Changing a minibinder at the surface of PncC

The starting design was a 66-residue minibinder directed at the nicotinamide-nucleotide amidohydrolase PncC from Planctomycetaceae.

Target sequence: MLPEFLIQAATQVKGALTRQGQRLVLAESCTGGLVANLLTSLPGISEYFCGSAVVYRWDTKMKWLGVKPETLEEYTDVSIETACEMALGVLRQTPEASVAASITGHLGPDAPQQQDGVICIAVAMRTVPGFDSPPELFTVKTFQCDALMEEMPLDIQTGADFTLRQHRQLAAARQMLNLILSALEPSA

Starting binder: MLEEIARFTLPPDNNNPETVERFVKWIKRFFLDDGGYPKVKVVTFQEGDNVKIEARLFDDDDEELQ

Backbone model:
Amino acid sequence: MLPEFLIQAATQVKGALTRQGQRLVLAESCTGGLVANLLTSLPGISEYFCGSAVVYRWDTKMKWLGVKPETLEEYTDVSIETACEMALGVLRQTPEASVAASITGHLGPDAPQQQDGVICIAVAMRTVPGFDSPPELFTVKTFQCDALMEEMPLDIQTGADFTLRQHRQLAAARQMLNLILSALEPSA
Amino acid sequence: MLEEIARFTLPPDNNNPETVERFVKWIKRFFLDDGGYPKVKVVTFQEGDNVKIEARLFDDDDEELQ
């Protein structure tokens, strides 16, 4: 069952895409396709959602999206630099899209302490729909899922149905949708 | 000659000076080395609580002869 608060976040993104006439493509890692699932659960989404590339390992990030080995080696797979390259790569592969978003992260709990629960999200936009130019607008941010989990509905926070990793994944998916919405409608 | 400007927004909690400097280094490498632009100038400024970064991408080096 998809939690209602996530369906609501996806609905807001669909609304923004509809109002602006824009099409969205995703590059997902730690969310495993959950964001795509949320969006595709919405009637009428096929006009505004192009797809998602789930690039879980370094090799798929490199081969499918063109993420540079040097970036992964220098900044790791969980970095705003890698997130930017993931968003650029999926947008480059998707001529009909004008907005790309990416997410990469360590949901843990086995990650090193300072990286455990850390996610990076990038949103890249072309300023003119249906254009050939590279994207000109980027919004990038690092988040700690444990802080994001405190902002989820209380019944989700106190529920025993999810592991820590699963709770973090829900928070990550919500935050990806929220950052997309914020990039599409910065003063709405 | 200036070809393009790529604009990046780094919101609060992700825009301390060390993060910004690291990200600027990535921008320069990415567009110079991988992007094939012969010249990149980067301008960083504050806009409200956000740090904005403009990567100015040039299609030749002749501007530096000025």
């Amino acid at each position: 069952m998809l939690p209602e608060f996530l369906i609501q976040a996806a609905t807001q993104v669909k609304g923004a895409l509809t109002r602006q006439g824009q099409r969205l493509v995703l590059a997902e890692s730690c969310t495993g396709g959950l964001v795509a699932n949320l969006l595709t659960s919405l009637p009428g989404i096929s006009e505004y959602f192009c797809g998602s590339a789930v690039v879980y390992r370094w090799d798929t990030k490199m081969k499918w999206l063109g993420v540079k080995p040097e970036t992964l080696e220098e900044y790791t797979d969980v970095s705003i630099e890698t997130a930017c390259e993931m968003a650029l790569g999926v947008l480059r592969q998707t001529p009909e899209a004008s907005v790309a978003a990416s997410i990469t992260g360590h949901l843990g709990p086995d990650a090193p302490q300072q990286q455990d629960g850390v996610i990076c999200i990038a949103v890249a936009m072309r300023t003119v729909p249906g254009f050939d130019s590279p994207p000109e607008l980027f919004t990038v941010k690092t988040f700690q899922c444990d802080a994001l989990m405190e902002e989820m509905p209380l019944d989700i926070q106190t529920g025993a149905d999810f592991t820590l990793r699963q709770h973090r994944q829900l928070a990550a998916a919500r935050q990806m949708l929220n950052l997309i919405l914020s990039a599409l409608e910065p003063s709405a | 000659m200036l070809e393009e400007i790529a604009r990046f927004t780094l919101p609060p909690d992700n825009n301390n000076p060390e993060t910004v400097e690291r990200f600027v280094k990535w921008i320069k490498r990415f567009f110079l080395d991988d992007g094939g632009y012969p010249k990149v100038k980067v301008v960083t400024f504050q806009e409200g609580d956000n740090v904005k970064i403009e990567a100015r991408l040039f299609d030749d080096d002749d501007e530096e002869l000025q």

Nothing was measured: all structures and binding effects here came from prediction.

The binder's first strand paired with a target strand, with backbone hydrogen bonds from Arg7 and Thr9 to the target's Glu136, Phe138 and Val140. Just beyond, binder Asn14 bonded to target Thr142. The binder's first helix laid Phe23, Trp26 and Phe30 against the target's helices, while Arg22 and Arg29 formed salt bridges with target Glu81 and Glu74. This design was the first lead. Below, residues numbered up to 66 are the binder's, and higher numbers are the target's.

With Arg7 to Lys, Asn14 to Ser and Phe45 to Tyr, predicted binding came out about equal to the current lead's. Lys7 kept the strand pairing, which uses main-chain atoms. The shorter Ser14 still bonded to the Thr142 backbone but lost asparagine's other contacts, and position 45 stayed clear of the target.

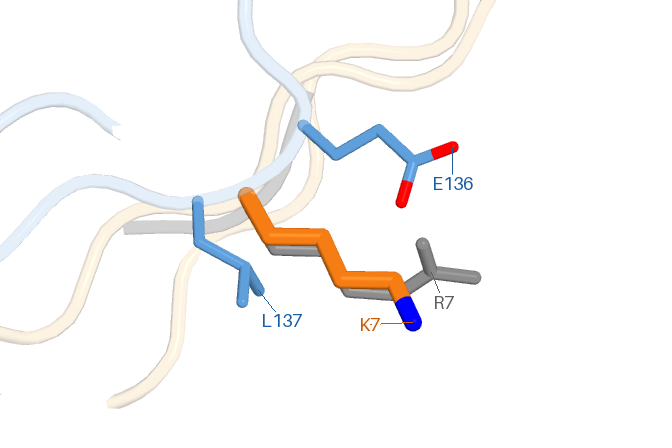
Arg7 to Lys beside target Glu136 and Leu137, with the old side chain gray, the new one orange and target residues blue. Here and below, any dashes link polar atoms that lie close in one sampled model; some don't hold up in repeat predictions, and the text doesn't count them.

Given Arg7 to Lys, Trp26 to Tyr and Leu32 to Arg, the binder was predicted to bind far worse, and no reliable placement emerged. Trp26 had covered Tyr75, Glu81, Cys84 and Glu85 and hydrogen-bonded to Glu85, whereas Leu32 had no lasting target contact. A smaller ring or a new charge might have unsettled the helix.

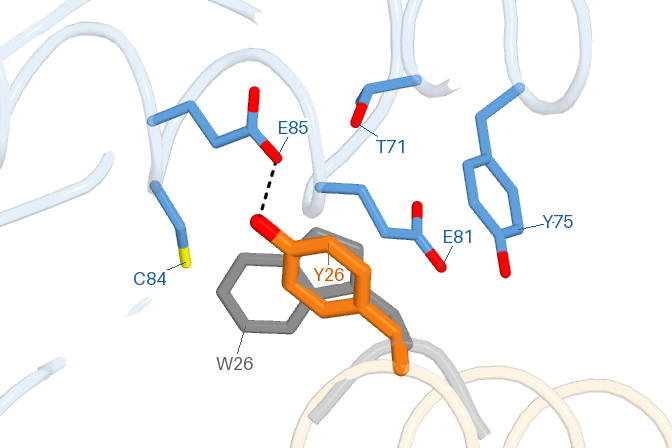
Trp26 to Tyr near target Thr71, Tyr75, Glu81, Cys84 and Glu85.

The variant with Thr9 to Ile and Trp26 to Tyr was expected to bind much less tightly than the current lead. It too lacked a dependable pose. Isoleucine should be able to make threonine's backbone bonds, so suspicion fell on the recurring Tyr26, although neither variant tested it alone.

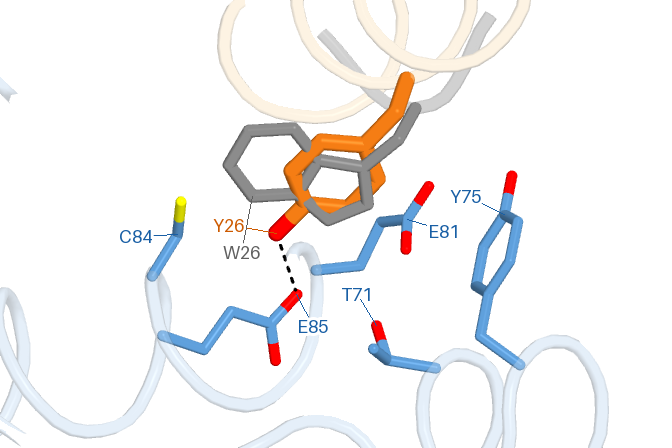
Trp26 to Tyr, shown with target Thr71, Tyr75, Glu81, Cys84 and Glu85.

With Glu4 to Met, Asn14 to Glu and Asp34 to Thr, computed binding was essentially unchanged. Met4 lay against Glu136 instead of Pro134, removing a negative charge from beside that glutamate. Glu14 reproduced asparagine's contacts, Thr34 still met Lys68, and Arg29 lost its bond to Thr71. These outer positions seemed tolerant.

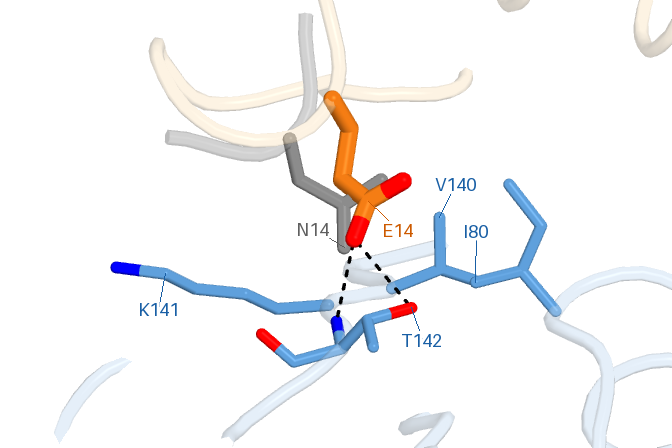
Asn14 to Glu beside target Ile80, Val140, Lys141 and Thr142.

Given Arg7 to Lys, Thr9 to Ile and Asp13 to Gly, the binder was predicted to bind better, and this variant became the current lead. Ile9 preserved the strand pairing and added a nonpolar contact with Leu137, a plausible source of the gain. Lys7 behaved like arginine, and Gly13 gave up only a glancing contact with Lys141.

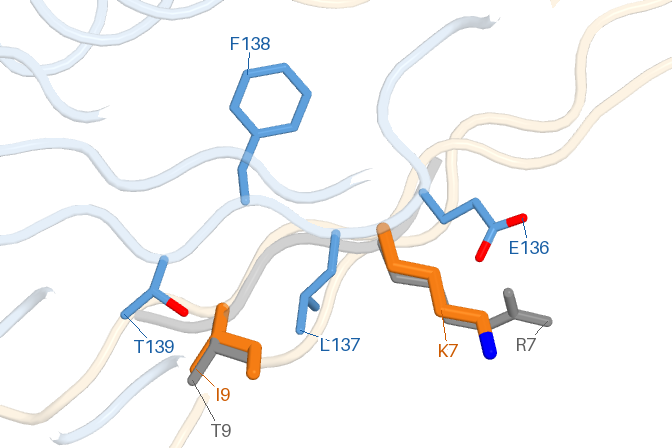
Arg7 to Lys and Thr9 to Ile along target Glu136, Leu137, Phe138 and Thr139.

The variant carrying Phe8 to Met, Pro12 to Leu and Asn14 to Trp was expected to bind far less tightly. Its position on the target was uncertain. Phe8 had rested against Cys84 and Phe138, Pro12 may have stiffened the loop, and bulky tryptophan replaced a small hydrogen-bonding partner of Thr142. Any of these could have mattered.

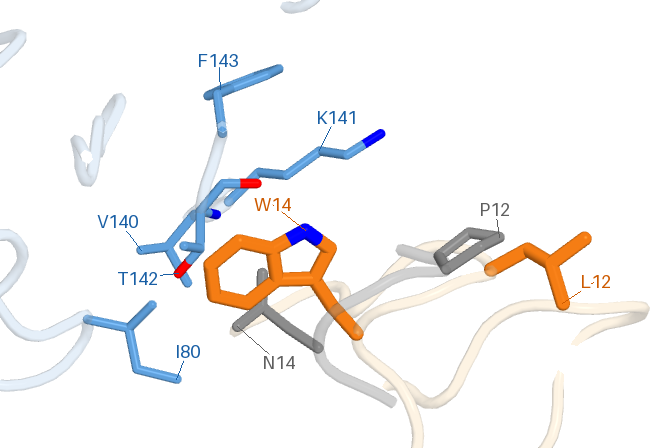
Asn14 to Trp and Pro12 to Leu, overlaid on the earlier design's pose, near target Ile80 and Val140 through Phe143.

With Ile9 to Leu, Phe23 to Arg and Arg29 to Thr, predicted binding came out much weaker, without a trustworthy pose. Phe23 had covered Ile80, Glu81 and Cys84, a partly nonpolar patch probably ill suited to a charge. Threonine could not replace Arg29's salt bridges to Glu74 and Glu85, and leucine favors strands less than isoleucine does.

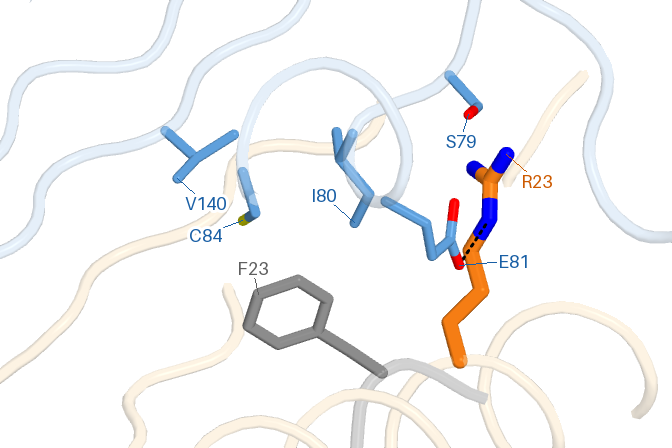
Phe23 to Arg near target Ser79, Ile80, Glu81, Cys84 and Val140.

Given Ile9 to Lys, Leu10 to His and Pro11 to Ser, the binder was predicted to bind far worse. Lys9 kept the backbone bonds, but neither it nor Lys7 lay against Leu137, and Asn14 lost its bond to the Thr142 backbone. His10 reached Ile80 and Ser11 still met Lys141. Pairing apparently could not make up for a more polar strand.

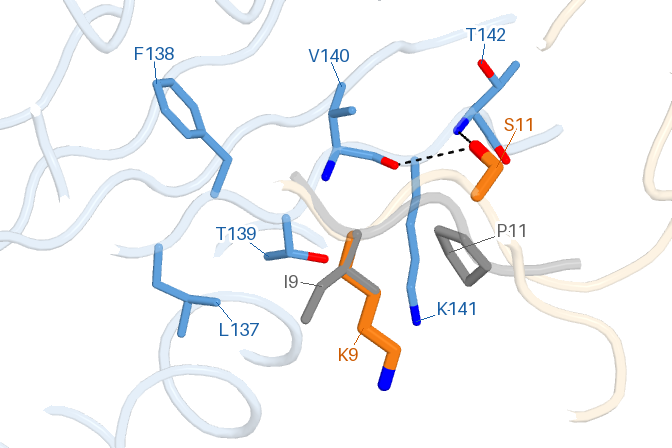
Ile9 to Lys and Pro11 to Ser along target Leu137 through Thr142.

The variant with Phe8 to Tyr, Pro12 to Ser and Arg22 to Ala was expected to bind much less tightly. Tyr8 and Ser12 made much the same contacts as their predecessors. Ala22 bonded to Tyr75 through its backbone but gave up arginine's packing there and the Glu81 salt bridge, the likeliest cost. Lys7 also left Leu137.

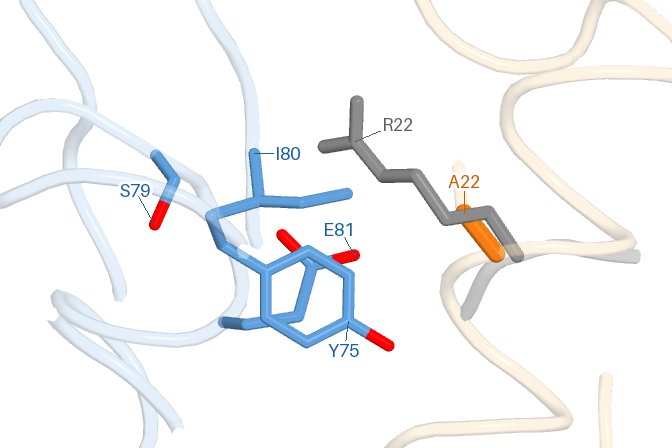
Arg22 to Ala near target Tyr75, Ser79, Ile80 and Glu81.

With Phe8 to Met, Arg22 to Tyr and Arg29 to Asn, computed binding came out far weaker. Tyr22 lay against Tyr75 and Glu81 but offered no charge, and Asn29 lost steady contact, so both arginines' salt bridges were gone. Met8 kept Phe138 but not Cys84. Trp26 moved from Tyr75 toward Leu88 and Phe138, and Ile9 lost its pairing with Val140, suggesting that the binder had slipped.

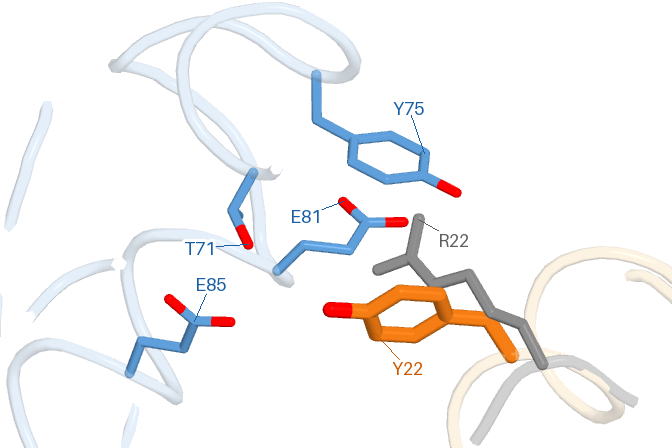
Arg22 to Tyr, with the old binder overlaid on the new pose, near target Thr71, Tyr75, Glu81 and Glu85.

Given Glu4 to Gln, Asn14 to Ser and Trp26 to Tyr, the binder was predicted to bind better, and this became the current lead. Tyr26 lost Cys84 but retained Tyr75, Glu81 and the hydrogen bond to Glu85, while Leu10 and Phe23 now reached Val140. Neutral Gln4 stayed against Pro134, perhaps easing repulsion from Glu136, and Ser14 held the Thr142 backbone. Tyrosine could therefore serve at position 26, and the contacts did not explain why the earlier variants containing it fared so poorly.

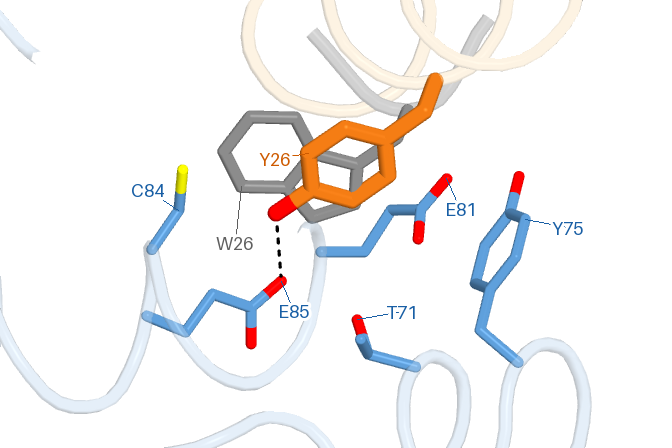
Trp26 to Tyr beside target Thr71, Tyr75, Glu81, Cys84 and Glu85.

The variant with Ala6 to Val and Pro11 to Leu was expected to bind more tightly, and it took over as the current lead. Alanine had only grazed Glu136, whereas Val6 rested against Phe138. Leu11 kept proline's contacts with Thr139 and Lys141 and added a backbone bond to Val140, probably because leucine has the amide hydrogen that proline lacks. Ser14 gained a further bond to Thr142. Together these apparently outweighed contacts lost by Gln4, Lys7 and Pro12.

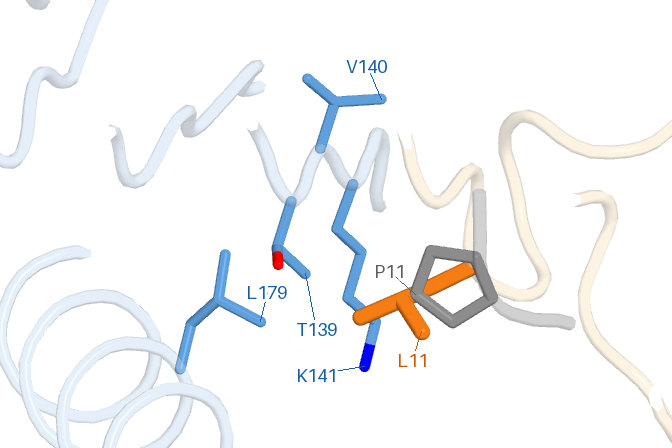
Pro11 to Leu near target Thr139, Val140, Lys141 and Leu179.

With Ile9 to Val, Pro12 to Leu and Arg22 to Phe, predicted binding came out much weaker, and no convincing pose was found. Valine offered less surface for Leu137 and Thr139, leucine may have loosened the loop, and phenylalanine could not form the Glu81 salt bridge. Their effects could not be separated.

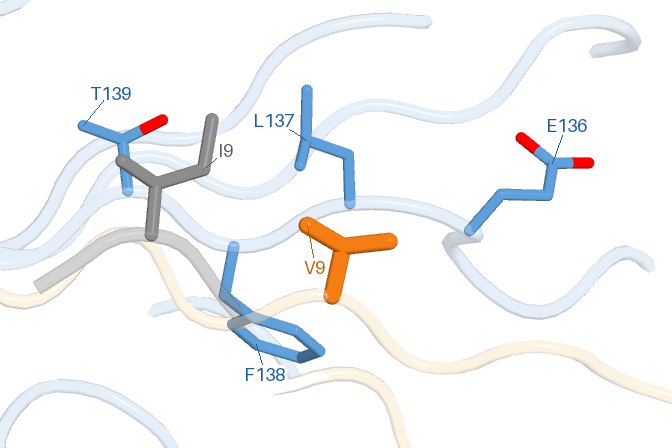
Ile9 to Val, overlaid on the earlier design's pose, beside target Glu136 through Thr139.

Given Phe23 to Trp, Arg29 to His and Asp34 to Gln, the binder was predicted to bind far worse. Trp23 kept phenylalanine's contacts and even bonded to Glu81, but His29 lost the Glu74 salt bridge, Gln34 only brushed Lys68 and Glu70, and Tyr26 no longer lay against Glu85. The helix's far end seemed to have loosened.

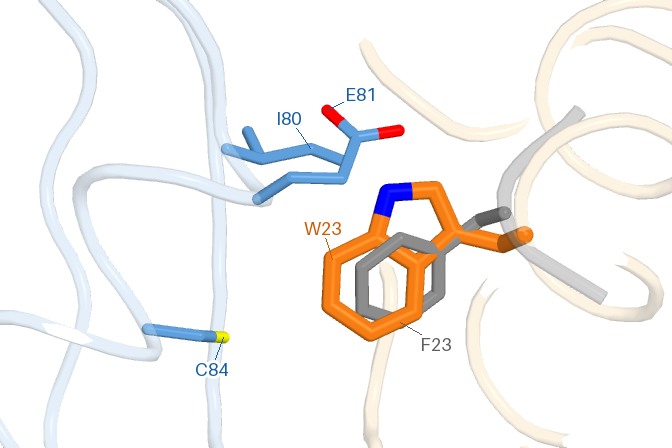
Phe23 to Trp beside target Ile80, Glu81 and Cys84.

The variant with Val6 to Phe, Ile9 to Asn and Gly13 to Tyr was expected to bind much less tightly. Phe6 left Phe138 for Pro134 and Pro135, and Asn9 kept the backbone bonds but lost Leu137 and Thr139. Tyr13 met Thr142 and Lys7 regained Leu137, which apparently did not repay the lost nonpolar packing.

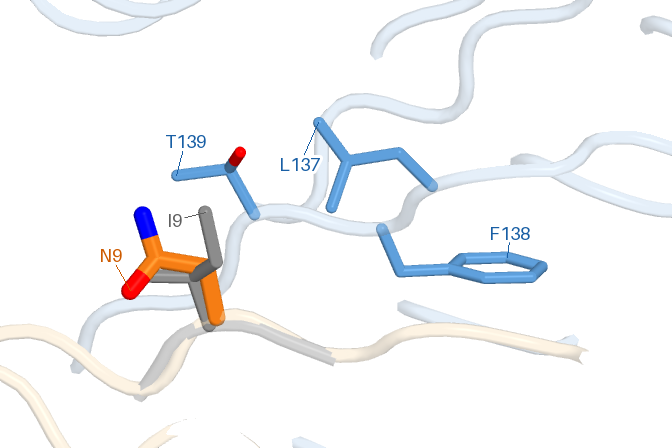
Ile9 to Asn beside target Leu137, Phe138 and Thr139.

The best design overall was thus the lead completed by Val6 and Leu11, which also carried Gln4, Lys7, Ile9, Gly13, Ser14 and Tyr26. Its interface was modelled with confidence, and its predicted binding was far better than the starting design's.

Final binder: MLEQIVKFILLPGSNNPETVERFVKYIKRFFLDDGGYPKVKVVTFQEGDNVKIEARLFDDDDEELQ

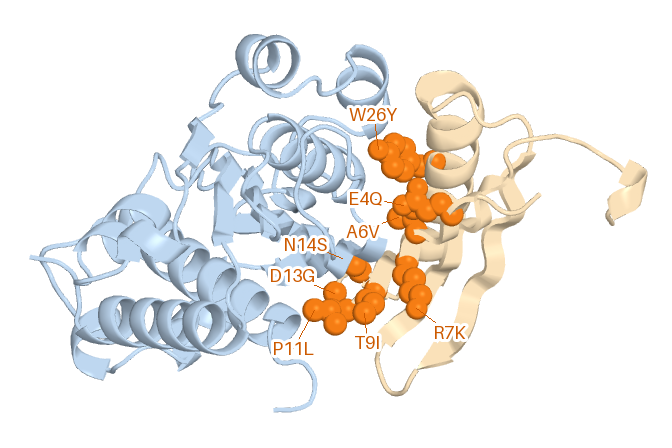
The whole final complex, with the target pale blue, the binder pale orange and side chains differing from the start as orange spheres.

The predictions favored a strand paired with the target from Glu136 to Val140 and covered with nonpolar side chains: valine at 6 and phenylalanine at 8 against Phe138, isoleucine at 9 against Leu137 and Thr139, leucine at 10 against Val140, and leucine at 11 with its backbone free to pair. Position 14 suited a polar residue bonding to Thr142. On the helix, they favored aromatic rings at 23, 26 and 30 over the surface from Tyr75 to Leu88, with a hydrogen bond from 26 to Glu85, flanked by arginines at 22 and 29 for Glu81 and Glu74.

They disfavored variants that removed either arginine, put a polar residue at 9, or replaced Phe8, Pro12 or Phe23. Because changes always came in groups, these preferences remain inferences about each position.